# Shaping a nanobody against an ArsR family regulator

The target is an ArsR family transcriptional regulator from Haloplanus litoreus, or possibly one domain of it.

Target sequence: MTRPRRPLGRALDAVGDPLRRRVLLALLEHGPDAASGVDAEAVAPSTADPDQLTTSLVHVHLPKLSDLGYVRWDRETTYVRRGPAFSEVAPLVRLLHDHRTDLPYAWP

Starting nanobody: QVQLVESGGGLVQPRGSLRLSCAASGFTLRPYYMSWYRQAPGKEREMVSTIDGLVDSTNYSDSVKGRFTISRDNAKNTVYLHMNSLKPEDTAVYYCNAVAGKRTPWGQGTQVTVSS

Predicted starting complex, target first:
């Protein structure tokens, strides 16, 4: 439960976390017509603790993105699709990704 | 049916080269973190190389750095392991796996044997 923010504020909040950035970027590159979606656990680095990764995705990150309308997701499989408001965050993700070599820090 | 099928193994002379392939079916490789592992007889399976599918960054175990190269071809939905300067110590069954923490079944692997 959060107060509504202006669209830029919502988008900036969404990209504030590395796992959320990876999920959103994967959805951007997967395309709008993906029938099966993207497995959010599979886009994480192989060195991540699997149980901790699943807990944070299921209880924090995917619910947050879903509440913003940026994703729809299946709780049992952690498969994720673009949500009805994905177009609000997509330009920010695309901008950051396309200019990632200009950033003074790692992306995503 | 999600499947990863390894191929390209064989018998090779020391200092030889080999290219392994990992063909994915039932899902698209592109966004996923992909890894090669190997298991020699009597040893635990060990990580050899990884590729981050989102940014194409790669990592290698110390034992293979400078000799092996991981790459992917998204059009063929396939990940490769280019192995150069092969040594008898590289003899193992090689496996790929697309999903950390996900129950993707291990395939049968592909045998690499470097003669001594």
């Amino acid at each position: 439960m959060t107060r509504p923010r202006r669209p830029l504020g919502r988008a900036l909040d969404a990209v504030g976390d590395p796992l959320r950035r990876r999920v959103l970027l994967a959805l951007l590159e997967h395309g709008p017509d993906a029938a099966s979606g993207v497995d959010a656990e599979a886009v994480a680095p192989s060195t991540a603790d699997p149980d901790q990764l699943t807990t944070s995705l299921v209880h924090v990150h995917l619910p947050k993105l879903s509440d913003l309308g940026y994703v729809r997701w299946d709780r049992e499989t952690t498969y994720v699709r673009r949500g009805p408001a994905f177009s609000e965050v997509a330009p920010l993700v695309r901008l950051l990704h396309d200019h990632r070599t200009d950033l003074p820090y790692a992306w995503p | 049916q999600v499947q990863l099928v390894e191929s390209g193994g064989g018998l090779v002379q020391p200092r030889g080269s080999l290219r392994l392939s990992c063909a994915a079916s039932g899902f698209t490789l592109r966004p996923y973190y992909m890894s090669w592992y190997r298991q020699a007889p009597g040893k635990e399976r060990e990580m050899v190389s990884t590729i981050d599918g989102l940014v194409d960054s790669t990592n290698y175990s110390d034992s293979v750095k400078g000799r092996f190269t991981i790459s992917r071809d998204n059009a063929k939905n396939t990940v490769y392991l280019h192995m150069n300067s092969l040594k008898p110590e590289d003899t193992a069954v090689y496996y790929c796996n697309a999903v950390a923490g996900k129950r993707t079944p291990w395939g049968q692997g592909t045998q690499v044997t470097v003669s001594s």

The site includes a target helix bearing Arg22, Ala26 and Glu29, and a stretch from Val38 to Ser46 that mixes nonpolar and acidic side chains. The nanobody, our binder, meets it through its loops CDR1, CDR2 and CDR3. Numbering runs sequentially along each chain and follows no antibody scheme.

Every structure and outcome here is a computed prediction, not a laboratory measurement. Each variant is made from, and compared with, the best design so far, called the current lead.

## Pro31 to Gly and Asp52 to His

Problem: Is this variant a gain, a loss or neutral for binding?

Solution: A large predicted loss. In the starting binder, Pro31 of CDR1 rests on the target's Ala26 and Val38, while Asp52 of CDR2 forms a salt bridge with target Arg22. The variant cannot be placed reliably. A floppier loop or the missing negative charge could be responsible, and neither mutation is kept.

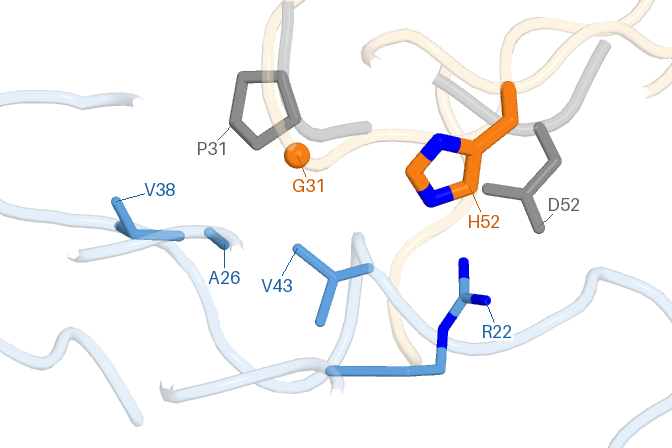
Pro31 to Gly and Asp52 to His, overlaid on the earlier pose, with old side chains gray, new ones orange, and target Arg22, Ala26, Val38 and Val43 blue. In every panel, a dashed line is a polar contact in that particular model; the text counts only contacts that most of the models share.

## Leu54 to Val and Lys102 to Asn

Problem: Would these mutations tighten or loosen the grip on the target?

Solution: Loosen it sharply, by prediction. Binder Leu54 in CDR2 lies against target Arg22, Leu25 and Ala26, whereas Lys102 in CDR3 only grazes target Glu41. The variant has no trustworthy pose and is dropped. The shorter valine may fail to reach the helix, though the two effects cannot be separated.

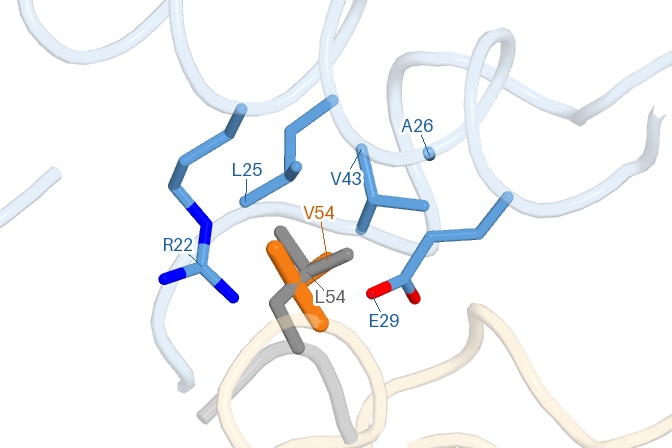
Leu54 to Val beside target Arg22, Leu25 and Ala26.

## Val99 to Pro

Problem: Does proline at this CDR3 position make the binder hold on more tightly?

Solution: Seemingly not; the modelled grip stays similar. Valine touches target Ala42, and proline touches target Ser46 instead. One small contact appears to substitute for another, and the current lead stands.

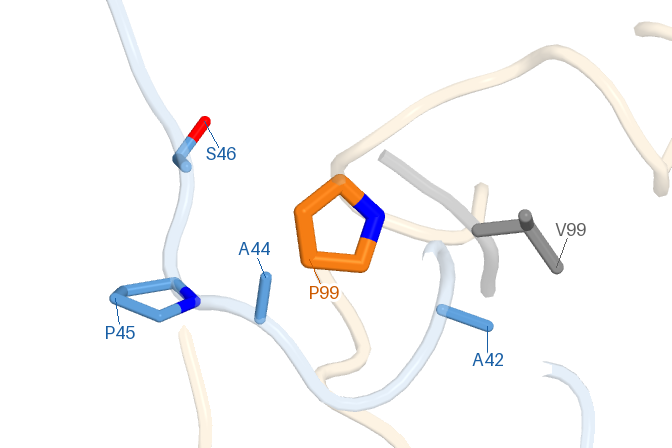
Val99 to Pro near target Ala42 and Ser46, with the old binder overlaid on the new pose.

## Tyr33 to Asn and Lys102 to Arg

Problem: How would you label this pair: gain, loss or neutral?

Solution: A predicted gain, and both mutations enter the current lead. Binder Tyr33 makes a backbone hydrogen bond with target Ala42 and leans on Ala44 and Pro45. Asn33 instead hydrogen-bonds to the backbone of target Ala44. Binder Arg102 has no persistent partner, where lysine brushes target Glu41. A small amide may suit this exposed backbone, but the credit belongs to the pair.

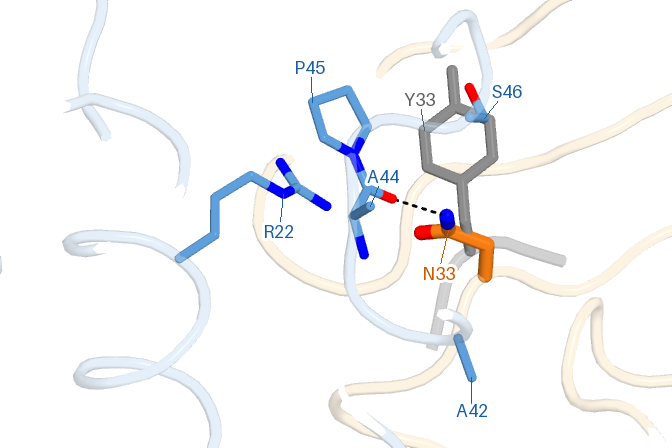
Tyr33 to Asn beside target Ala42, Ala44 and Pro45.

## Asp52 to Ile

Problem: Would isoleucine here tighten or loosen the hold?

Solution: Loosen it greatly, the prediction says. Aspartate pairs with target Arg22, and with isoleucine no dependable pose emerges. A hydrocarbon cannot offset arginine's charge, so the lost salt bridge is the likely cause. Asp52 stays.

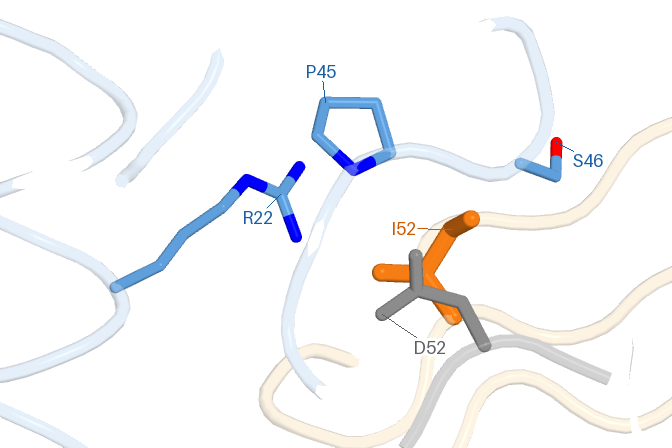
Asp52 to Ile with target Arg22, Pro45 and Ser46.

## Pro31 to Asp and Ala100 to Gly

Problem: Does this variant cling to the target more firmly?

Solution: Seemingly not; its computed grip loosens, and it is set aside. Binder Pro31 sits on target Ala26, but Asp31 only skims target Ala42 and Val43. Binder Arg30 loses its salt bridge to target Glu29, and binder Tyr32 leaves target Val43. Position 100 in CDR3 makes no lasting contact in either form. A carboxylate may be unwelcome on a nonpolar patch so near a glutamate.

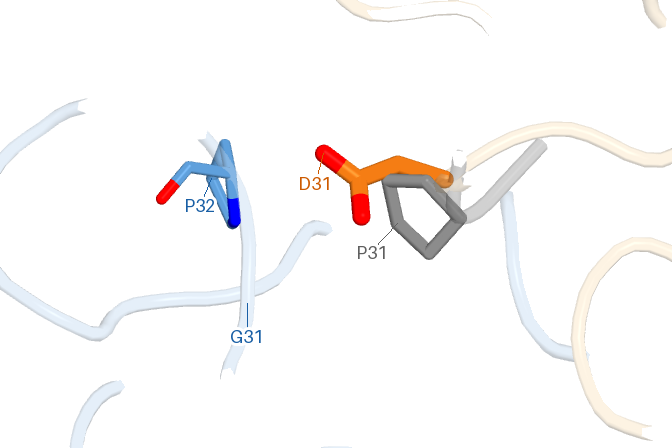
Binder Pro31 to Asp with the target's own Gly31 and Pro32, the old binder overlaid on the new pose.

## Pro31 to Val and Tyr32 to Gln

Problem: Gain, loss or neutral for these CDR1 neighbours?

Solution: Neutral, as predicted, so the current lead remains. Binder Val31 keeps proline's contact with target Ala26 and adds Glu29 and Val43, while binder Thr28 reaches target His30. Gln32 retains target Ala42 but gives up tyrosine's contact with Val43. The mutations may offset each other, or each may matter little.

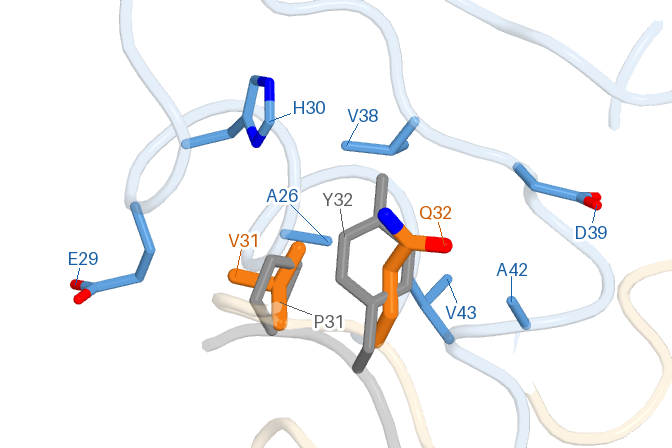
Pro31 to Val and Tyr32 to Gln among target Ala26, Glu29, Ala42 and Val43.

## Tyr32 to Phe and Asn33 to Tyr

Problem: Would this aromatic pair tighten or loosen the grip?

Solution: Loosen it, in the model. The binder shifts: position 32 trades target Ala42 for Ala26 and His30 while keeping Val43, and position 33 swaps its hydrogen bond to target Ala44 for contact with Pro45. Binder Leu29 gains target Val38, but binder Arg30 and Pro31 lose target Glu29 and Ala26, respectively. The new packing apparently fails to repay those losses, and neither mutation is retained.

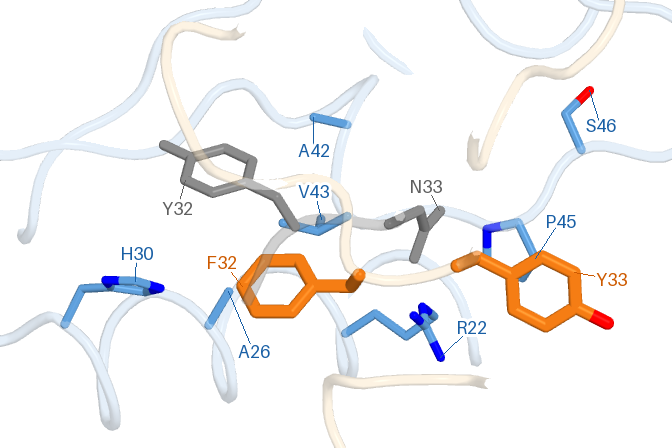
Tyr32 to Phe and Asn33 to Tyr with target Ala26, His30, Val43 and Pro45.

## Tyr32 to Phe

Problem: Does phenylalanine alone give a tighter hold?

Solution: Seemingly not; the predicted hold weakens, so tyrosine stays. Tyrosine lies on target Ala42 and Val43, whereas phenylalanine meets His30, Val38 and Val43. Only a hydroxyl is removed, which suggests that it helps position the ring, although it shows no hydrogen bond to the target in the current lead.

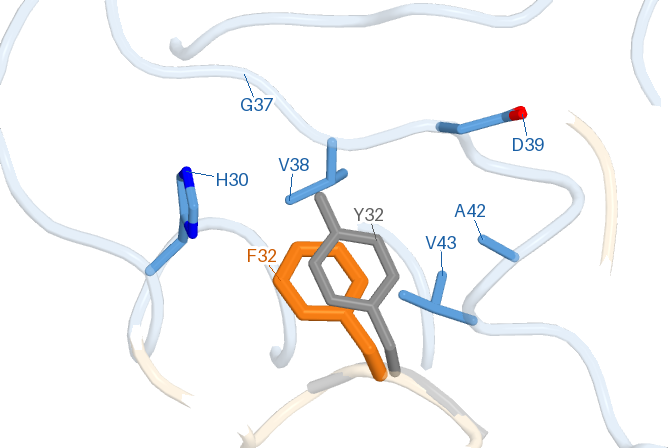
Tyr32 to Phe among target His30, Val38, Ala42 and Val43.

## Gly101 to His and Arg103 to Trp

Problem: Are two new rings in CDR3 a gain, a loss or neutral?

Solution: A computed loss, and both are discarded. Binder His101 reaches target Asp39 and Ala42, where glycine has no stable contact. Trp103 loses arginine's light touch on target Asp39. Removing a positive charge near that acid, or a flexible glycine from the loop, might outweigh the added packing.

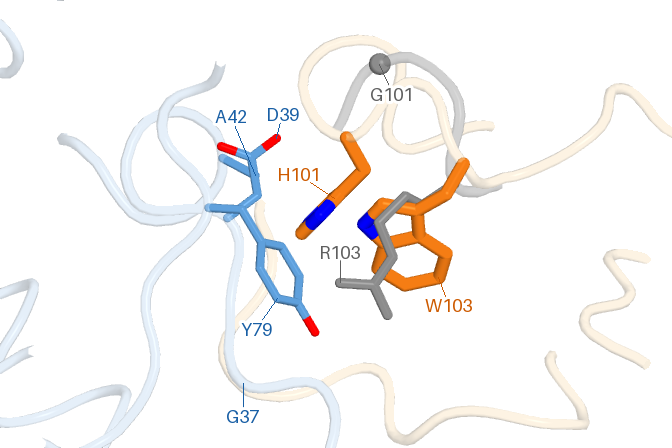
Gly101 to His and Arg103 to Trp near target Asp39, Ala42 and Tyr79.

## Tyr32 to Glu

Problem: Would glutamate tighten or loosen the grip?

Solution: It is expected to loosen it, and the current lead stands. Tyrosine's packing against target Ala42 and Val43 gives way to glancing contacts with those residues and Asp39. Glutamate probably covers the nonpolar patch poorly, and it brings negative charge toward an aspartate.

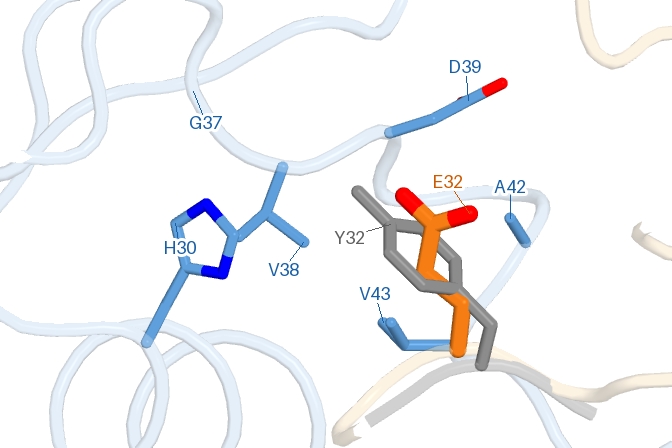
Tyr32 to Glu beside target Asp39, Ala42 and Val43.

## Pro31 to Val and Ala100 to Gly

Problem: Does this combination hold the target more tightly?

Solution: Seemingly yes, by prediction, and it becomes the current lead. Where binder Pro31 touches only target Ala26, Val31 also meets Glu29, His30 and Val43. Gly100 brushes target Glu41, while alanine has no regular partner. Branched valine plausibly fills the space beside the helix, and glycine may let CDR3 settle, but neither is tested alone.

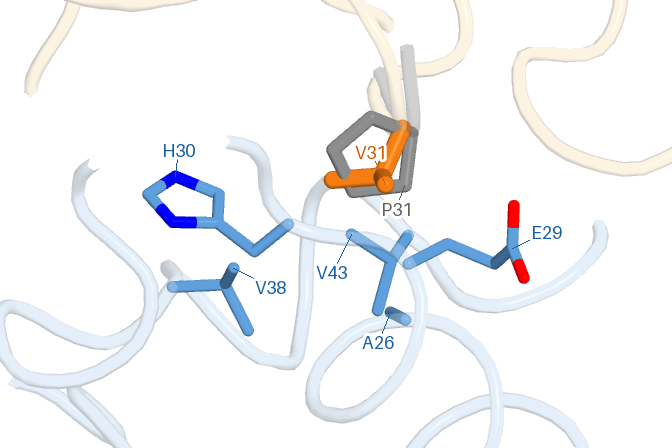
Pro31 to Val with target Ala26, Glu29, His30 and Val43.

## Tyr32 to Thr and Val99 to Pro

Problem: Which label fits this variant: gain, loss or neutral?

Solution: Loss, as modelled, so neither mutation is carried forward. In the current lead, binder Tyr32 covers target Val38, Asp39, Ala42 and Val43 and hydrogen-bonds to the Asp39 backbone. Threonine scarcely reaches Ala42. Binder Pro99 loses valine's faint contacts with target Glu41 and Ala42, and binder Val31 leaves target His30. Since proline alone is neutral in the starting design, the smaller residue at 32 is the likelier cause.

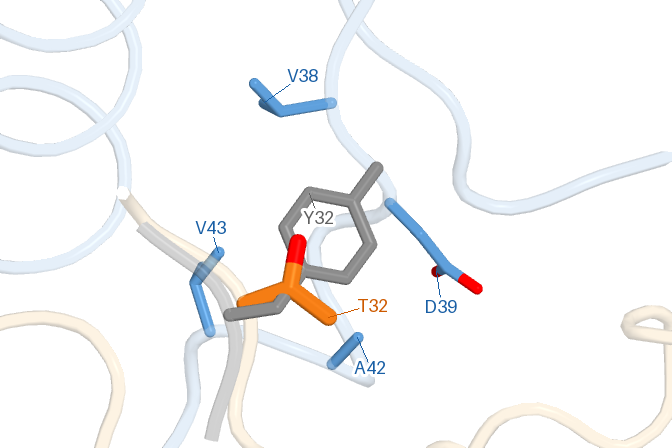
Tyr32 to Thr facing target Val38, Asp39, Ala42 and Val43.

## Asp52 to Thr

Problem: Would a small polar residue here tighten or loosen the hold?

Solution: Loosen it severely, according to the prediction. Threonine makes no sustained contact in place of the salt bridge to target Arg22. Binder Leu54 also loses that arginine and touches target Glu29. Polarity without charge seems insufficient, and aspartate is kept.

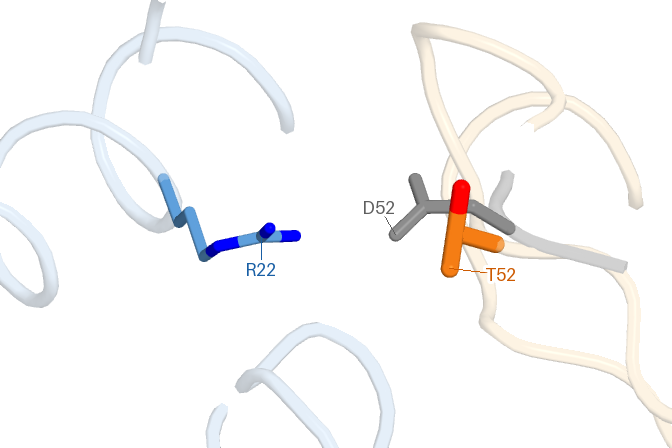
Asp52 to Thr opposite target Arg22.

## Tyr32 to Phe alongside Val31 and Gly100

Problem: With valine next door, does the phenylalanine variant hold on more tightly?

Solution: Seemingly not; its modelled grip slackens, and Tyr32 remains. The ring keeps target Val38, Ala42 and Val43 and gains His30, but loses both packing and the backbone hydrogen bond at Asp39. Two CDR3 contacts of the current lead also vanish: binder Arg102's salt bridge with target Glu41, and binder Arg103's contact with target Thr77. Again the hydroxyl appears to help seat the binder.

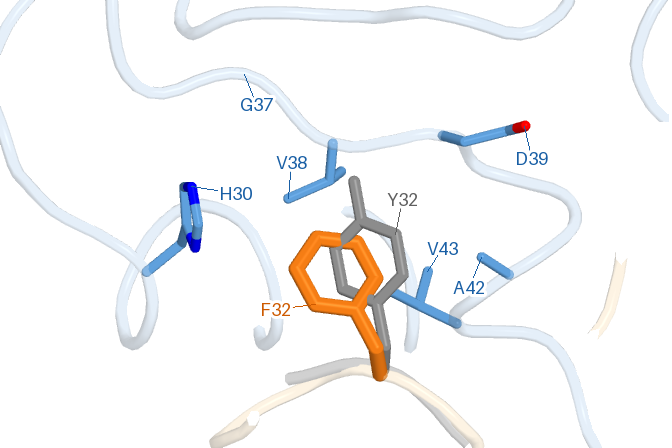
Tyr32 to Phe near target His30, Val38, Asp39 and Ala42.

## Val31 to Tyr

Problem: Is a larger side chain at 31 a gain, a loss or neutral?

Solution: A heavy predicted loss, so valine stays. Tyrosine still touches target Glu29 and His30 and hydrogen-bonds to their backbone, but abandons Ala26 and Val43. Binder Tyr32 loses its bond to the target Asp39 backbone, and binder Leu54 and Arg103 lose target Leu25 and Thr77, respectively. The bulky ring may prop the surfaces apart, costing more than its hydrogen bonds return.

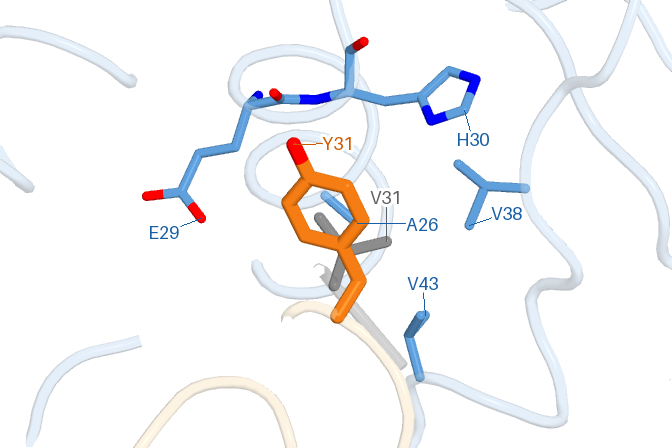
Val31 to Tyr beside target Ala26, Glu29, His30 and Val43.

## Thr104 to Ile

Problem: Would this CDR3 mutation tighten or loosen the grip?

Solution: Tighten it, by prediction, making this the current lead. Threonine has no consistent contact, and isoleucine merely grazes target Asp39. Elsewhere, binder Tyr32 gains a hydrogen bond to that aspartate and binder Arg102 reaches target Thr77, while binder Val31 releases target His30. Isoleucine's own contact hardly explains the result, so it may act by adjusting the loop.

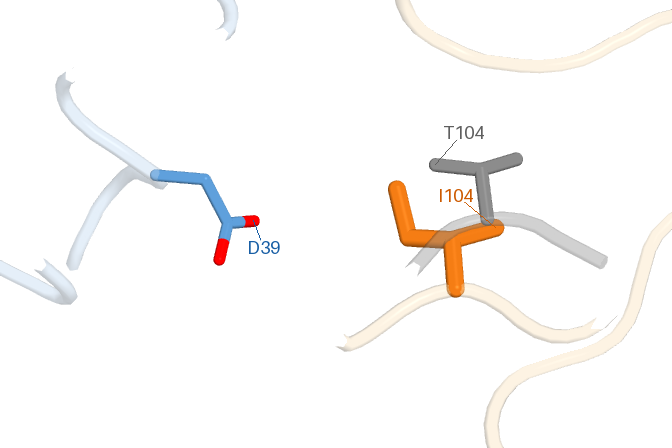
Thr104 to Ile near target Asp39.

## What this target wants from a binder

The best design carries Pro31 to Val, Tyr33 to Asn, Ala100 to Gly, Lys102 to Arg and Thr104 to Ile. It is predicted to be far better than the start, with a confidently modelled interface.

Final nanobody: QVQLVESGGGLVQPRGSLRLSCAASGFTLRVYNMSWYRQAPGKEREMVSTIDGLVDSTNYSDSVKGRFTISRDNAKNTVYLHMNSLKPEDTAVYYCNAVGGRRIPWGQGTQVTVSS

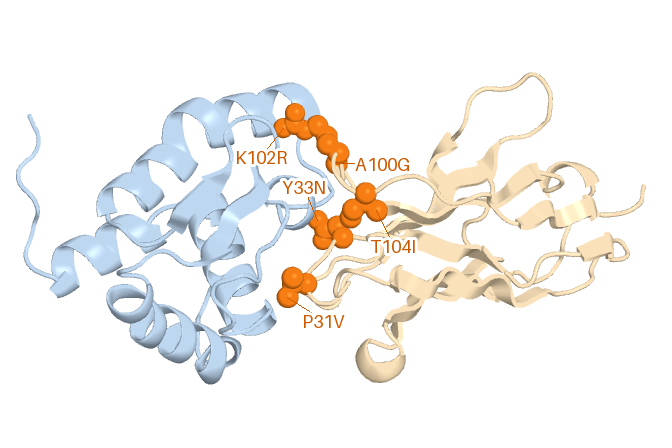
The final complex, with the target pale blue, the binder pale orange and side chains that differ from the start as orange spheres.

In CDR2, the predictions favor a negative charge at 52 facing target Arg22, since every variant lacking Asp52 fares far worse. Beside it, binder Leu54 lays a nonpolar side chain against target Arg22, Leu25 and Ala26, though its importance is not isolated.

In CDR1, they favor Arg30 paired with target Glu29 and a compact nonpolar residue such as valine at 31, over target Ala26. Position 32 prefers tyrosine, which covers target Val38 and Ala42 while hydrogen-bonding to Asp39. Asn33 supplies hydrogen bonds to the target backbone at Ala42 and Ala44. Both Val31 and Asn33 arrive with a second mutation, so their individual worth is less certain.

In CDR3, the favored design meets acids with arginines: binder Arg102 pairs with target Glu41 and binder Arg103 with target Asp39, while Ile104 seems to help indirectly.

The predictions argue against removing the charge at 52, putting a bulky ring or probably an acid at 31, and replacing Tyr32 with phenylalanine, glutamate or probably threonine. They tend to favor new contacts that leave the existing salt bridges and hydrogen bonds in place.